# A nanobody against a Salinibacterium DUF1330 protein

Our target was a DUF1330 domain-containing protein from Salinibacterium: MIISCCVLFWAHPGLEADLSRYIDTVVDLEIEHGATVRYRGLTDATDDQPLEVHILEFPNEDMLSNFMGDERRVTMDPERQRVIAKIEIMQLTRQPVPAPRAPELPEPELPESELTR

Our starting binder and first template was this nanobody, numbered sequentially along its chain: QVQLVESGGALVQPGGSLRLSCAASGFSNGLYDDRWYRQAPGKEREWVAGIEALTGTTSYEDSVEGRFTISRDDARNTVYLQMNSLKPEDTAVYYCTKGKVRFNNDPPEDYWGQGTQVTVSS

The two are predicted to dock like this:
């Protein structure tokens, strides 16, 4: 069963670049364990907003658990604690997005009823 | 067999410190949230501290924040609760718990230790 998540990362003040570099390494390791990173966004981090917002998927719980237990990830925990002030994770269920409607063509400038008058 | 064993509970004077340990064995592959609860005589069991498995985030009940620290040593499969500036109100049996992280409507799967007594008294 696919595990879909939205992940929010807050940096400690002044460590924003360090956080993004740490995350580059983590994303590479997630992908190695079969994850798909659907979206990775960077904010301006104003008003206590997270610095990075991710949408990612693991094919199943076992692969997520294997990533979490990877010694390389575990070894990076001191850097993780140094740069990350806060993490939040929300599990997601896919909600279908309606298909776009075709653009409406411009209507004639003068209606037929006005022209016959 | 799944087992959680708390240790380190003792009698200590107010203002003292203790470190509780929670050794885990027999757990299946998976991700588990770690929590400490306590129960004073005649009172309901209350949550004290926790670590979220997915985020590593620690959290604390208001009355212990700044005095207690939860931590985990993955190599020893052990969770700790460092308790500083202990008060008589901290007297309780302390329990560690593991709750399996739930995916896709999985049923709850929570495990409890037998508890360790902490007594803060003159």
């Amino acid at each position: 069963m696919i595990i879909s998540c939205c992940v929010l990362f807050w940096a400690h003040p002044g460590l924003e670049a360090d956080l993004s570099r740490y995350i580059d390494t983590v994303v590479d390791l997630e992908i190695e364990h079969g994850a798909t990173v659907r979206y990775r966004g960077l904010t301006d981090a104003t008003d206590d907003q997270p610095l990075e917002v991710h949408i990612l998927e693991f094919p199943n719980e076992d692969m997520l658990s294997n990533f979490m237990g990877d010694e390389r990830r575990v070894t990076m925990d001191p850097e993780r604690q140094r740069v990350i002030a806060k993490i939040e994770i929300m599990q997601l269920t896919r909600q279908p997005v309606p298909a776009p409607r075709a653009p409406e063509l411009p209507e004639p400038e003068l209606p037929e009823s006005e022209l016959t008058r | 067999q799944v087992q959680l064993v708390e240790s380190g509970g003792a009698l200590v004077q107010p203002g003292g410190s203790l470190r509780l340990s929670c050794a885990a064995s027999g757990f299946s592959n998976g991700l588990y949230d770690d929590r400490w609860y306590r129960q004073a005589p005649g009172k309901e069991r209350e949550w004290v501290a926790g670590i979220e498995a997915l985020t590593g985030t620690t959290s604390y009940e208001d009355s212990v924040e700044g005095r207690f620290t939860i931590s985990r040593d993955d190599a020893r499969n052990t969770v700790y609760l460092q308790m500083n500036s202990l008060k008589p109100e901290d007297t309780a049996v302390y329990y560690c718990t593991k709750g399996k992280v739930r995916f896709n409507n999985d049923p709850p799967e929570d495990y409890w230790g037998q508890g360790t007594q902490v007594t803060v008294s003159s």

Every structure and every change in binding that we discuss was predicted, not measured.

## The loops around target Leu64 and Met68

The first trial paired p.Leu31Phe in the binder's CDR1 with p.Phe103His in CDR3. According to the prediction, this variant bound far worse than the template. Leu31 had rested against target Leu64 and Met68, and Phe103 against target Ile3, Glu61, Leu64 and Gln91; the variant could not be placed with confidence. Perhaps phenylalanine crowded one site, or histidine was too polar for the other, but we cannot separate the two.

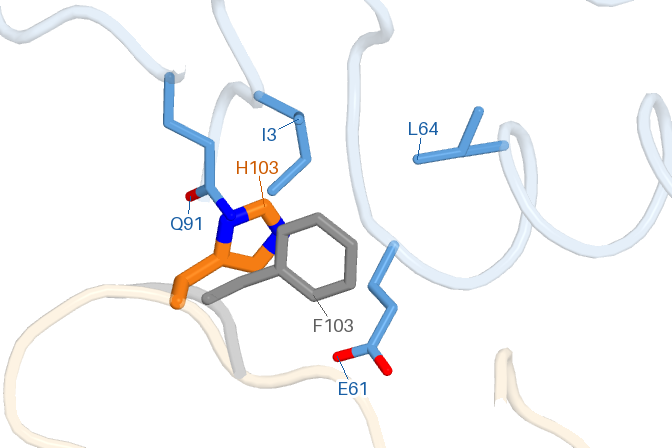
Here is p.Phe103His on the template's pose, with the old side chain gray, the new one orange, and target Ile3, Glu61, Leu64 and Gln91 blue. Here and below, any dashes link polar atoms that lie close in one sampled model; the text counts only contacts that most of the models share.

Next came p.Leu31Ile with p.Gly56Asn in CDR2, which together had a roughly neutral influence on predicted binding. Ile31 kept target Leu64 and traded Met68 for Ser65. Where Gly56 had only grazed target Arg80, Asn56 made a hydrogen bond to target Asp77. Notice that a new hydrogen bond did not guarantee a net gain. The template stayed.

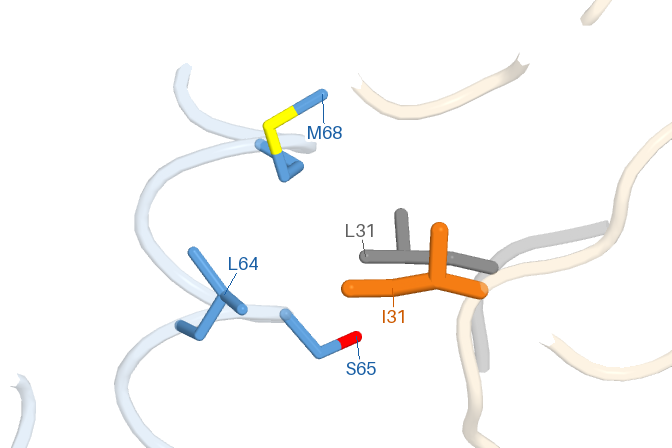
We see p.Leu31Ile beside target Leu64, Ser65 and Met68.

The p.Leu54Glu variant, changed in CDR2, was predicted to engage the target far less strongly than the template did. Leu54 had only brushed target Leu64, Met68 and Ile89, yet no reliable pose remained. All three neighbours are hydrophobic, so the likely cost was pulling a charge out of water with nothing to pair it with.

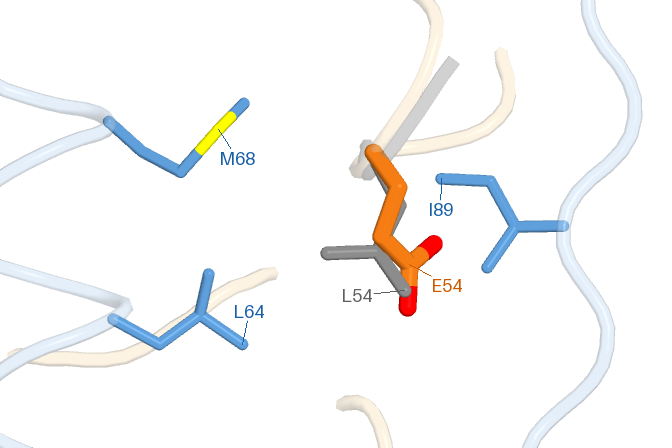
This overlay on the template's pose shows p.Leu54Glu with target Leu64, Met68 and Ile89.

## CDR3, target Glu61 and the target's N-terminus

Now take p.Lys100Ile, in CDR3. By the prediction, it bound far worse than the template. Lys100 had lain just within reach of target Glu61, and the variant had no dependable placement. Binder Asp106 also sat near that glutamate, so the lysine's positive charge may have eased the repulsion between two acids, as isoleucine could not.

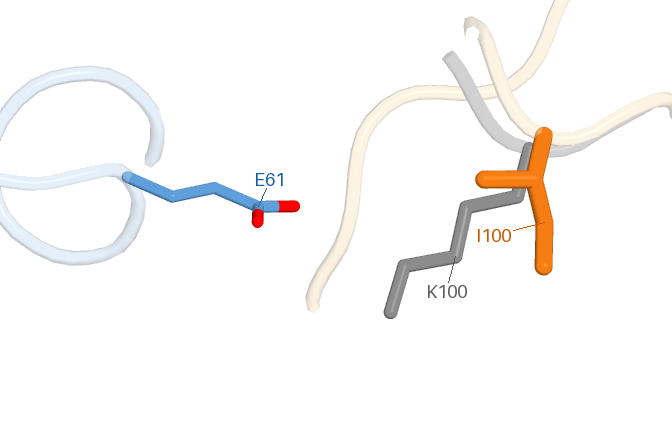
Here p.Lys100Ile is laid onto the template's pose near target Glu61.

Combining p.Asn29Ser in CDR1 with p.Asn105Gly in CDR3 left computed binding about where it was. Asn29 had skimmed target Ser65 and Asn66, whereas Ser29 held no lasting contact, and position 105 had none before or after. Binder Asn104 gained a hydrogen bond to the backbone of target Ile2, without a net benefit. Neither mutation was kept.

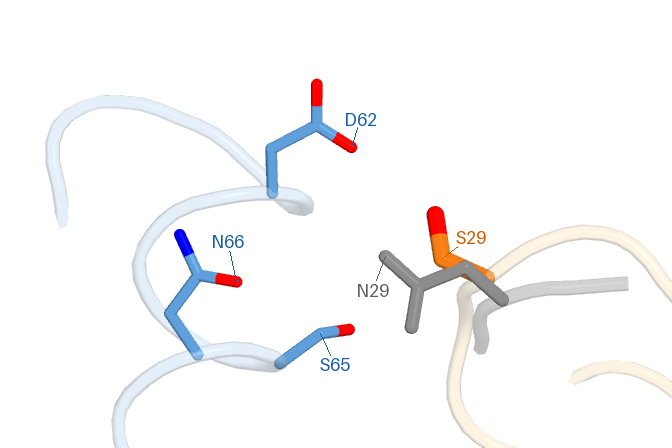
We see p.Asn29Ser with target Asp62, Ser65 and Asn66.

The p.Asn104Val variant engaged the target far less strongly than the template in the prediction. Asn104 had leaned on target Met1; with valine, the binding arrangement became uncertain. You might expect valine to suit a methionine, but asparagine can adopt backbone turns that a branched side chain resists, so loop shape may have mattered more.

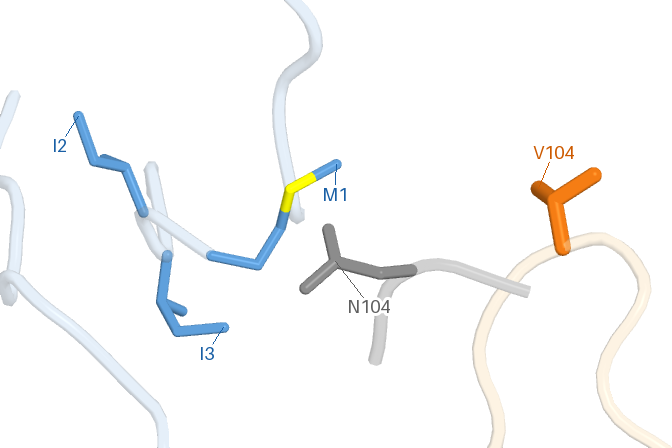
The overlay places p.Asn104Val on the template's pose by target Met1, Ile2 and Ile3.

## The loops along the target's strands

The next trial joined p.Gly30Pro in CDR1 to p.Leu54Tyr, and the variant was predicted to bind far worse than the template. Gly30 had lightly touched target Ser65, and Leu54 the hydrophobic patch that included target Ile89. No trustworthy contacts emerged for the replacements. Proline may have strained the loop, or tyrosine may have been too bulky.

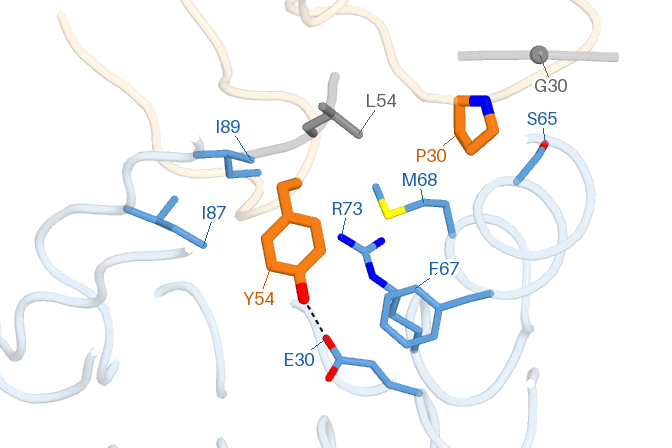
Here are p.Leu54Tyr and p.Gly30Pro with target Glu30, Ser65, Phe67, Met68, Arg73, Ile87 and Ile89.

Together, p.Thr55Phe in CDR2 and p.Lys100His strongly disfavored modelled binding. Thr55 had nestled against target Ile87 and Ile89, with a backbone hydrogen bond to target Arg80, while Lys100 had bordered target Glu61. The variant found no convincing pose. A large ring in threonine's place and the loss of a full positive charge were both plausible causes.

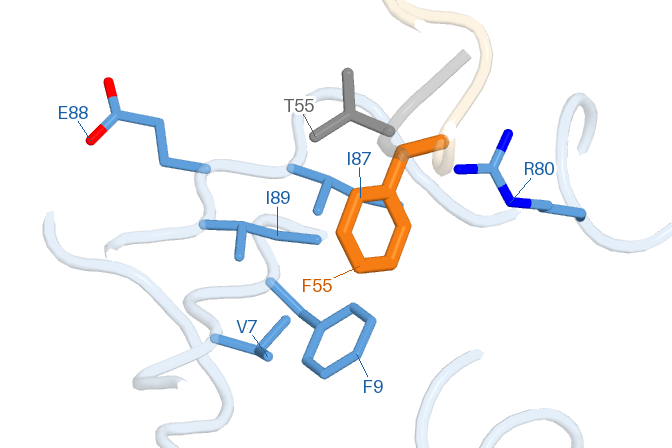
On the template's pose, p.Thr55Phe appears among target Val7, Phe9, Arg80, Ile87, Glu88 and Ile89.

With p.Asn29Ser and p.Asn104Pro, the binder was expected to engage the target far less strongly than the template. The asparagines had met target Ser65 and Asn66 faintly, and target Met1 more closely, respectively; the new complex was uncertain. Since Ser29 had been tolerated in another pairing, I suspect proline's rigid backbone, though it was never tested alone.

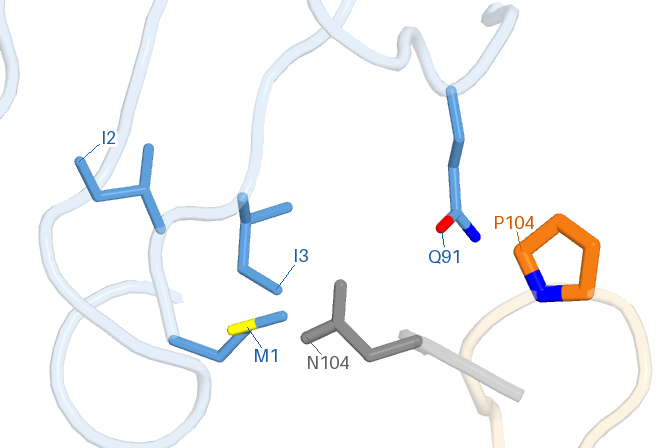
We see p.Asn104Pro on the template's pose with target Met1, Ile2, Ile3 and Gln91.

What about p.Thr55Val? According to the prediction, it bound far worse than the template. Threonine's seat beside target Arg80, Ile87 and Ile89 gave way to an unreliable pose. Valine is nearly the same size, with a methyl replacing the hydroxyl, so that hydroxyl may have supported the loop. The contacts alone did not explain it.

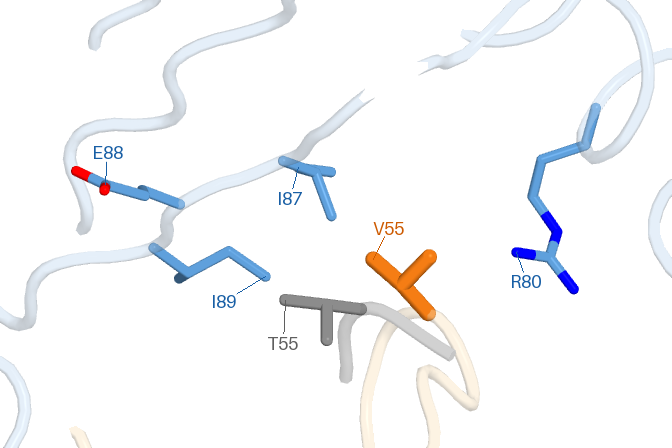
Here is p.Thr55Val beside target Arg80, Ile87, Glu88 and Ile89.

Pairing p.Asn104Val with p.Asp106Glu in CDR3 heavily disfavored predicted binding. Asn104 had touched target Met1, and Asp106 had sat near target Glu61; neither replacement could be located securely. Glutamate preserved the like charge and did not rescue a valine that had already fared badly alone. The starting design was still the template.

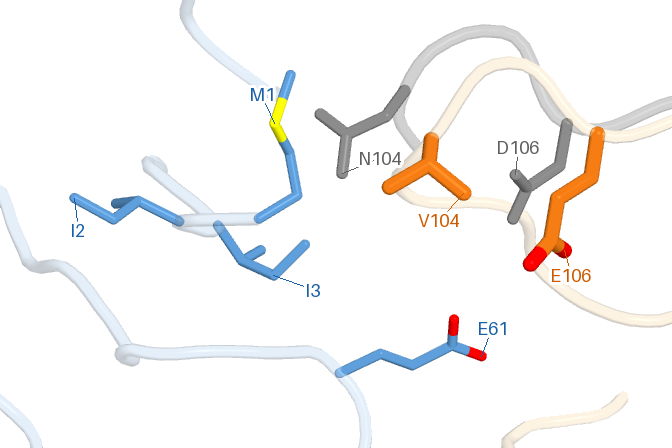
The template's pose carries p.Asn104Val and p.Asp106Glu near target Met1, Ile2, Ile3 and Glu61.

## CDR1 and CDR2 on the target's helices

The p.Gly30His variant was computed to engage the target more strongly than the template did. Glycine had scarcely reached target Ser65, but His30 made a backbone hydrogen bond to it and lay against target Met68 and Gly69. Binder Leu31 shifted from target Met68 to Glu61, and binder Leu54 settled onto target Ile89. The ring probably covered helix surface that glycine had left open. This variant became the template.

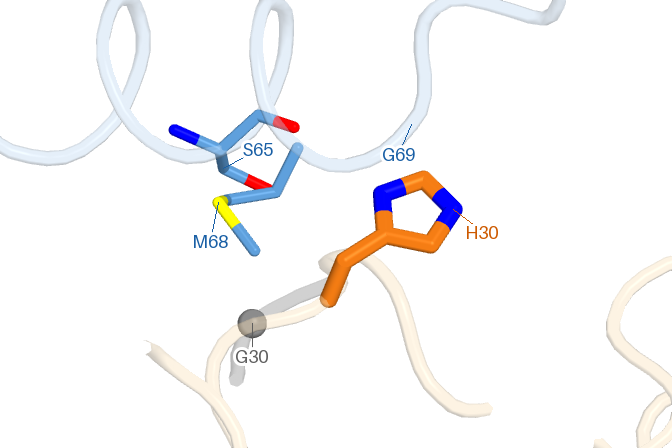
We see p.Gly30His with target Ser65, Met68 and Gly69.

Onto that came p.Ser28Asn in CDR1 and p.Gly56Phe. The prediction had this variant binding far better than the template. Position 28 had no stable target contact either way. Phe56, however, replaced glycine's glancing touch on target Arg80 with packing against target Met68, Arg73, Arg80 and Ile87. An aromatic ring suits both hydrophobic side chains and the flat ends of arginines, making it the likelier contributor, although this trial did not isolate it.

Elsewhere, binder Leu54 gained target Met68, and binder framework residue Asp74 gained target Val74. Binder Thr55 picked up target Glu88 but lost its hydrogen bond to Arg80. Both mutations were carried forward.

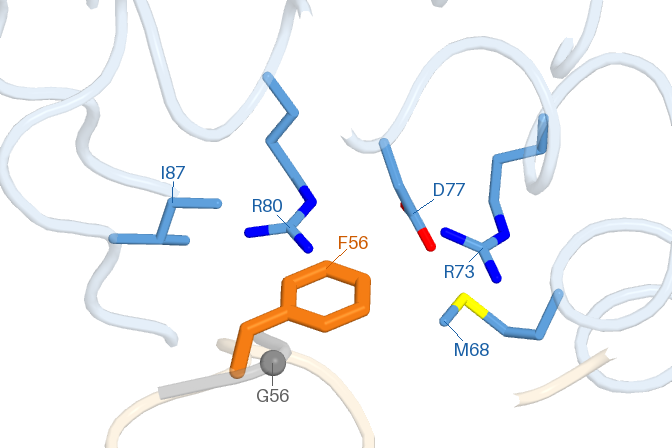
Here p.Gly56Phe sits among target Met68, Arg73, Asp77, Arg80 and Ile87.

## The rim of the interface and target Arg80

In CDR3, p.Asn104Ser with p.Asp110Lys favored predicted binding. Ser104 gave up asparagine's contact with target Met1, position 110 had no steady partner before or after, and binder Phe56 lost target Arg73. So the contacts did not explain the gain. Serine may have allowed a turn that valine and proline hindered, and lysine may have suited this generally acidic target. Both entered the template.

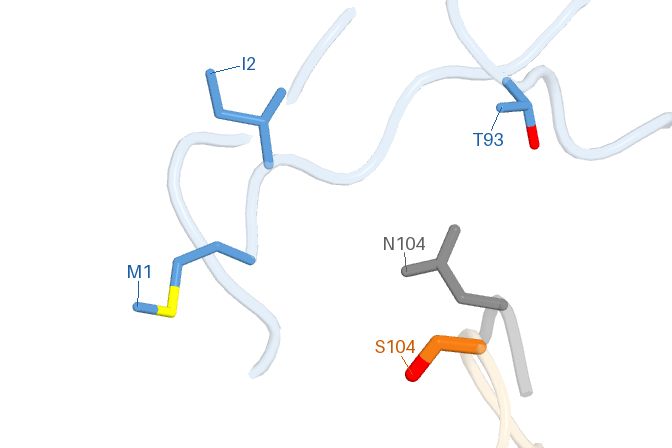
We see p.Asn104Ser with target Met1, Ile2 and Thr93.

The variant with p.Asn29Ser and, in CDR3, p.Gly99Lys engaged the target less strongly than the template in the prediction. Position 29 lost its faint contact with target Ser65, and binder His30 lost its hydrogen bond to the same residue. Neither glycine nor lysine at 99 held onto the target. Either mutation might have nudged CDR1, and neither was kept.

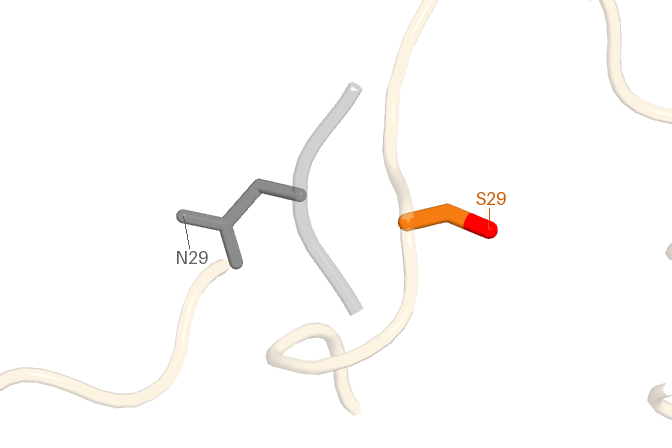
Here is p.Asn29Ser, with the old binder laid onto the new pose and no target residue close enough to draw.

Then p.Asn29Ser came with p.Phe56Gly, and according to the prediction this variant bound worse than the template. Ser29 formed a hydrogen bond to target Ser65, which asparagine had only skimmed. Phe56 had pressed against target Arg80, but glycine hardly reached it. Binder Thr55 regained its bond to Arg80 while losing target Glu88, and binder Asp74 left target Val74 and Asp77. Lost packing seemingly outweighed the added hydrogen bonds, though Ser29 may have shared the blame. The template stood.

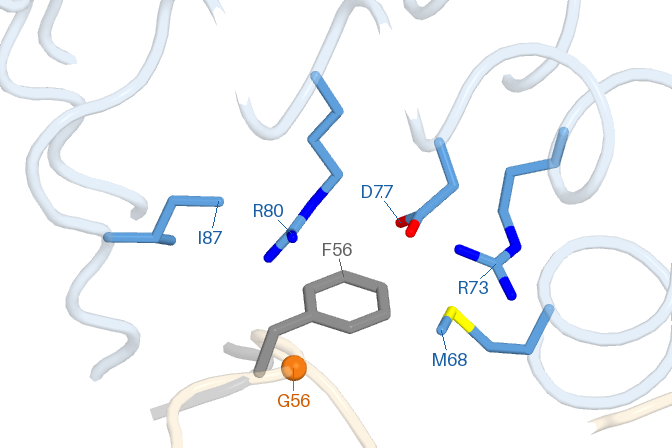
We see p.Phe56Gly with target Met68, Arg73, Asp77, Arg80 and Ile87.

## The whole interface

The best design carried p.Ser28Asn, p.Gly30His, p.Gly56Phe, p.Asn104Ser and p.Asp110Lys, and it was predicted to bind far better than the starting nanobody.

Its sequence was: QVQLVESGGALVQPGGSLRLSCAASGFNNHLYDDRWYRQAPGKEREWVAGIEALTFTTSYEDSVEGRFTISRDDARNTVYLQMNSLKPEDTAVYYCTKGKVRFSNDPPEKYWGQGTQVTVSS

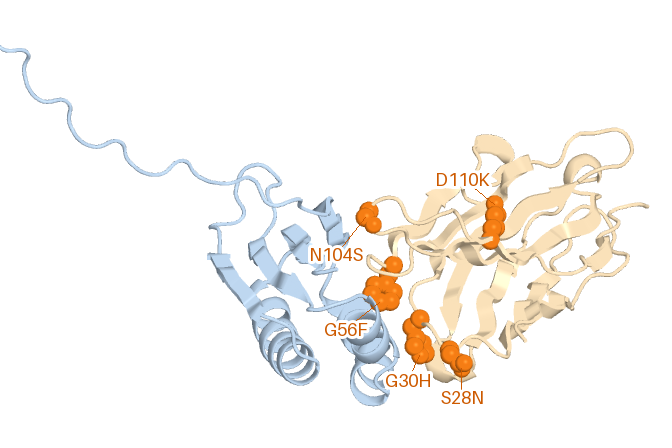
The whole final complex shows the target in pale blue, the binder in pale orange, and side chains changed from the start as orange spheres.

So what did this target want? Along its helices, the predictions favored binder histidine at 30 over Met68 and Gly69, aliphatic side chains at 31 and 54, and probably an aromatic ring at 56 against Arg80. Along its strands, they favored binder threonine at 55. The best design also kept Phe103 against target Ile3 and Leu64, and Arg102's backbone hydrogen bond to target Gln91. Modelled salt bridges joined binder Lys100 to target Glu61 and binder Asp74 to target Arg73. At binder position 104, a small polar residue was favored, with serine doing well alongside Lys110.

The predictions argued against an acid at binder position 54, valine at 55 or 104, and isoleucine at 100. Less certainly, because they came in pairs, they disfavored proline at 30 or 104, large rings at 31, 54 or 55, histidine at 100 or 103, and lysine at 99.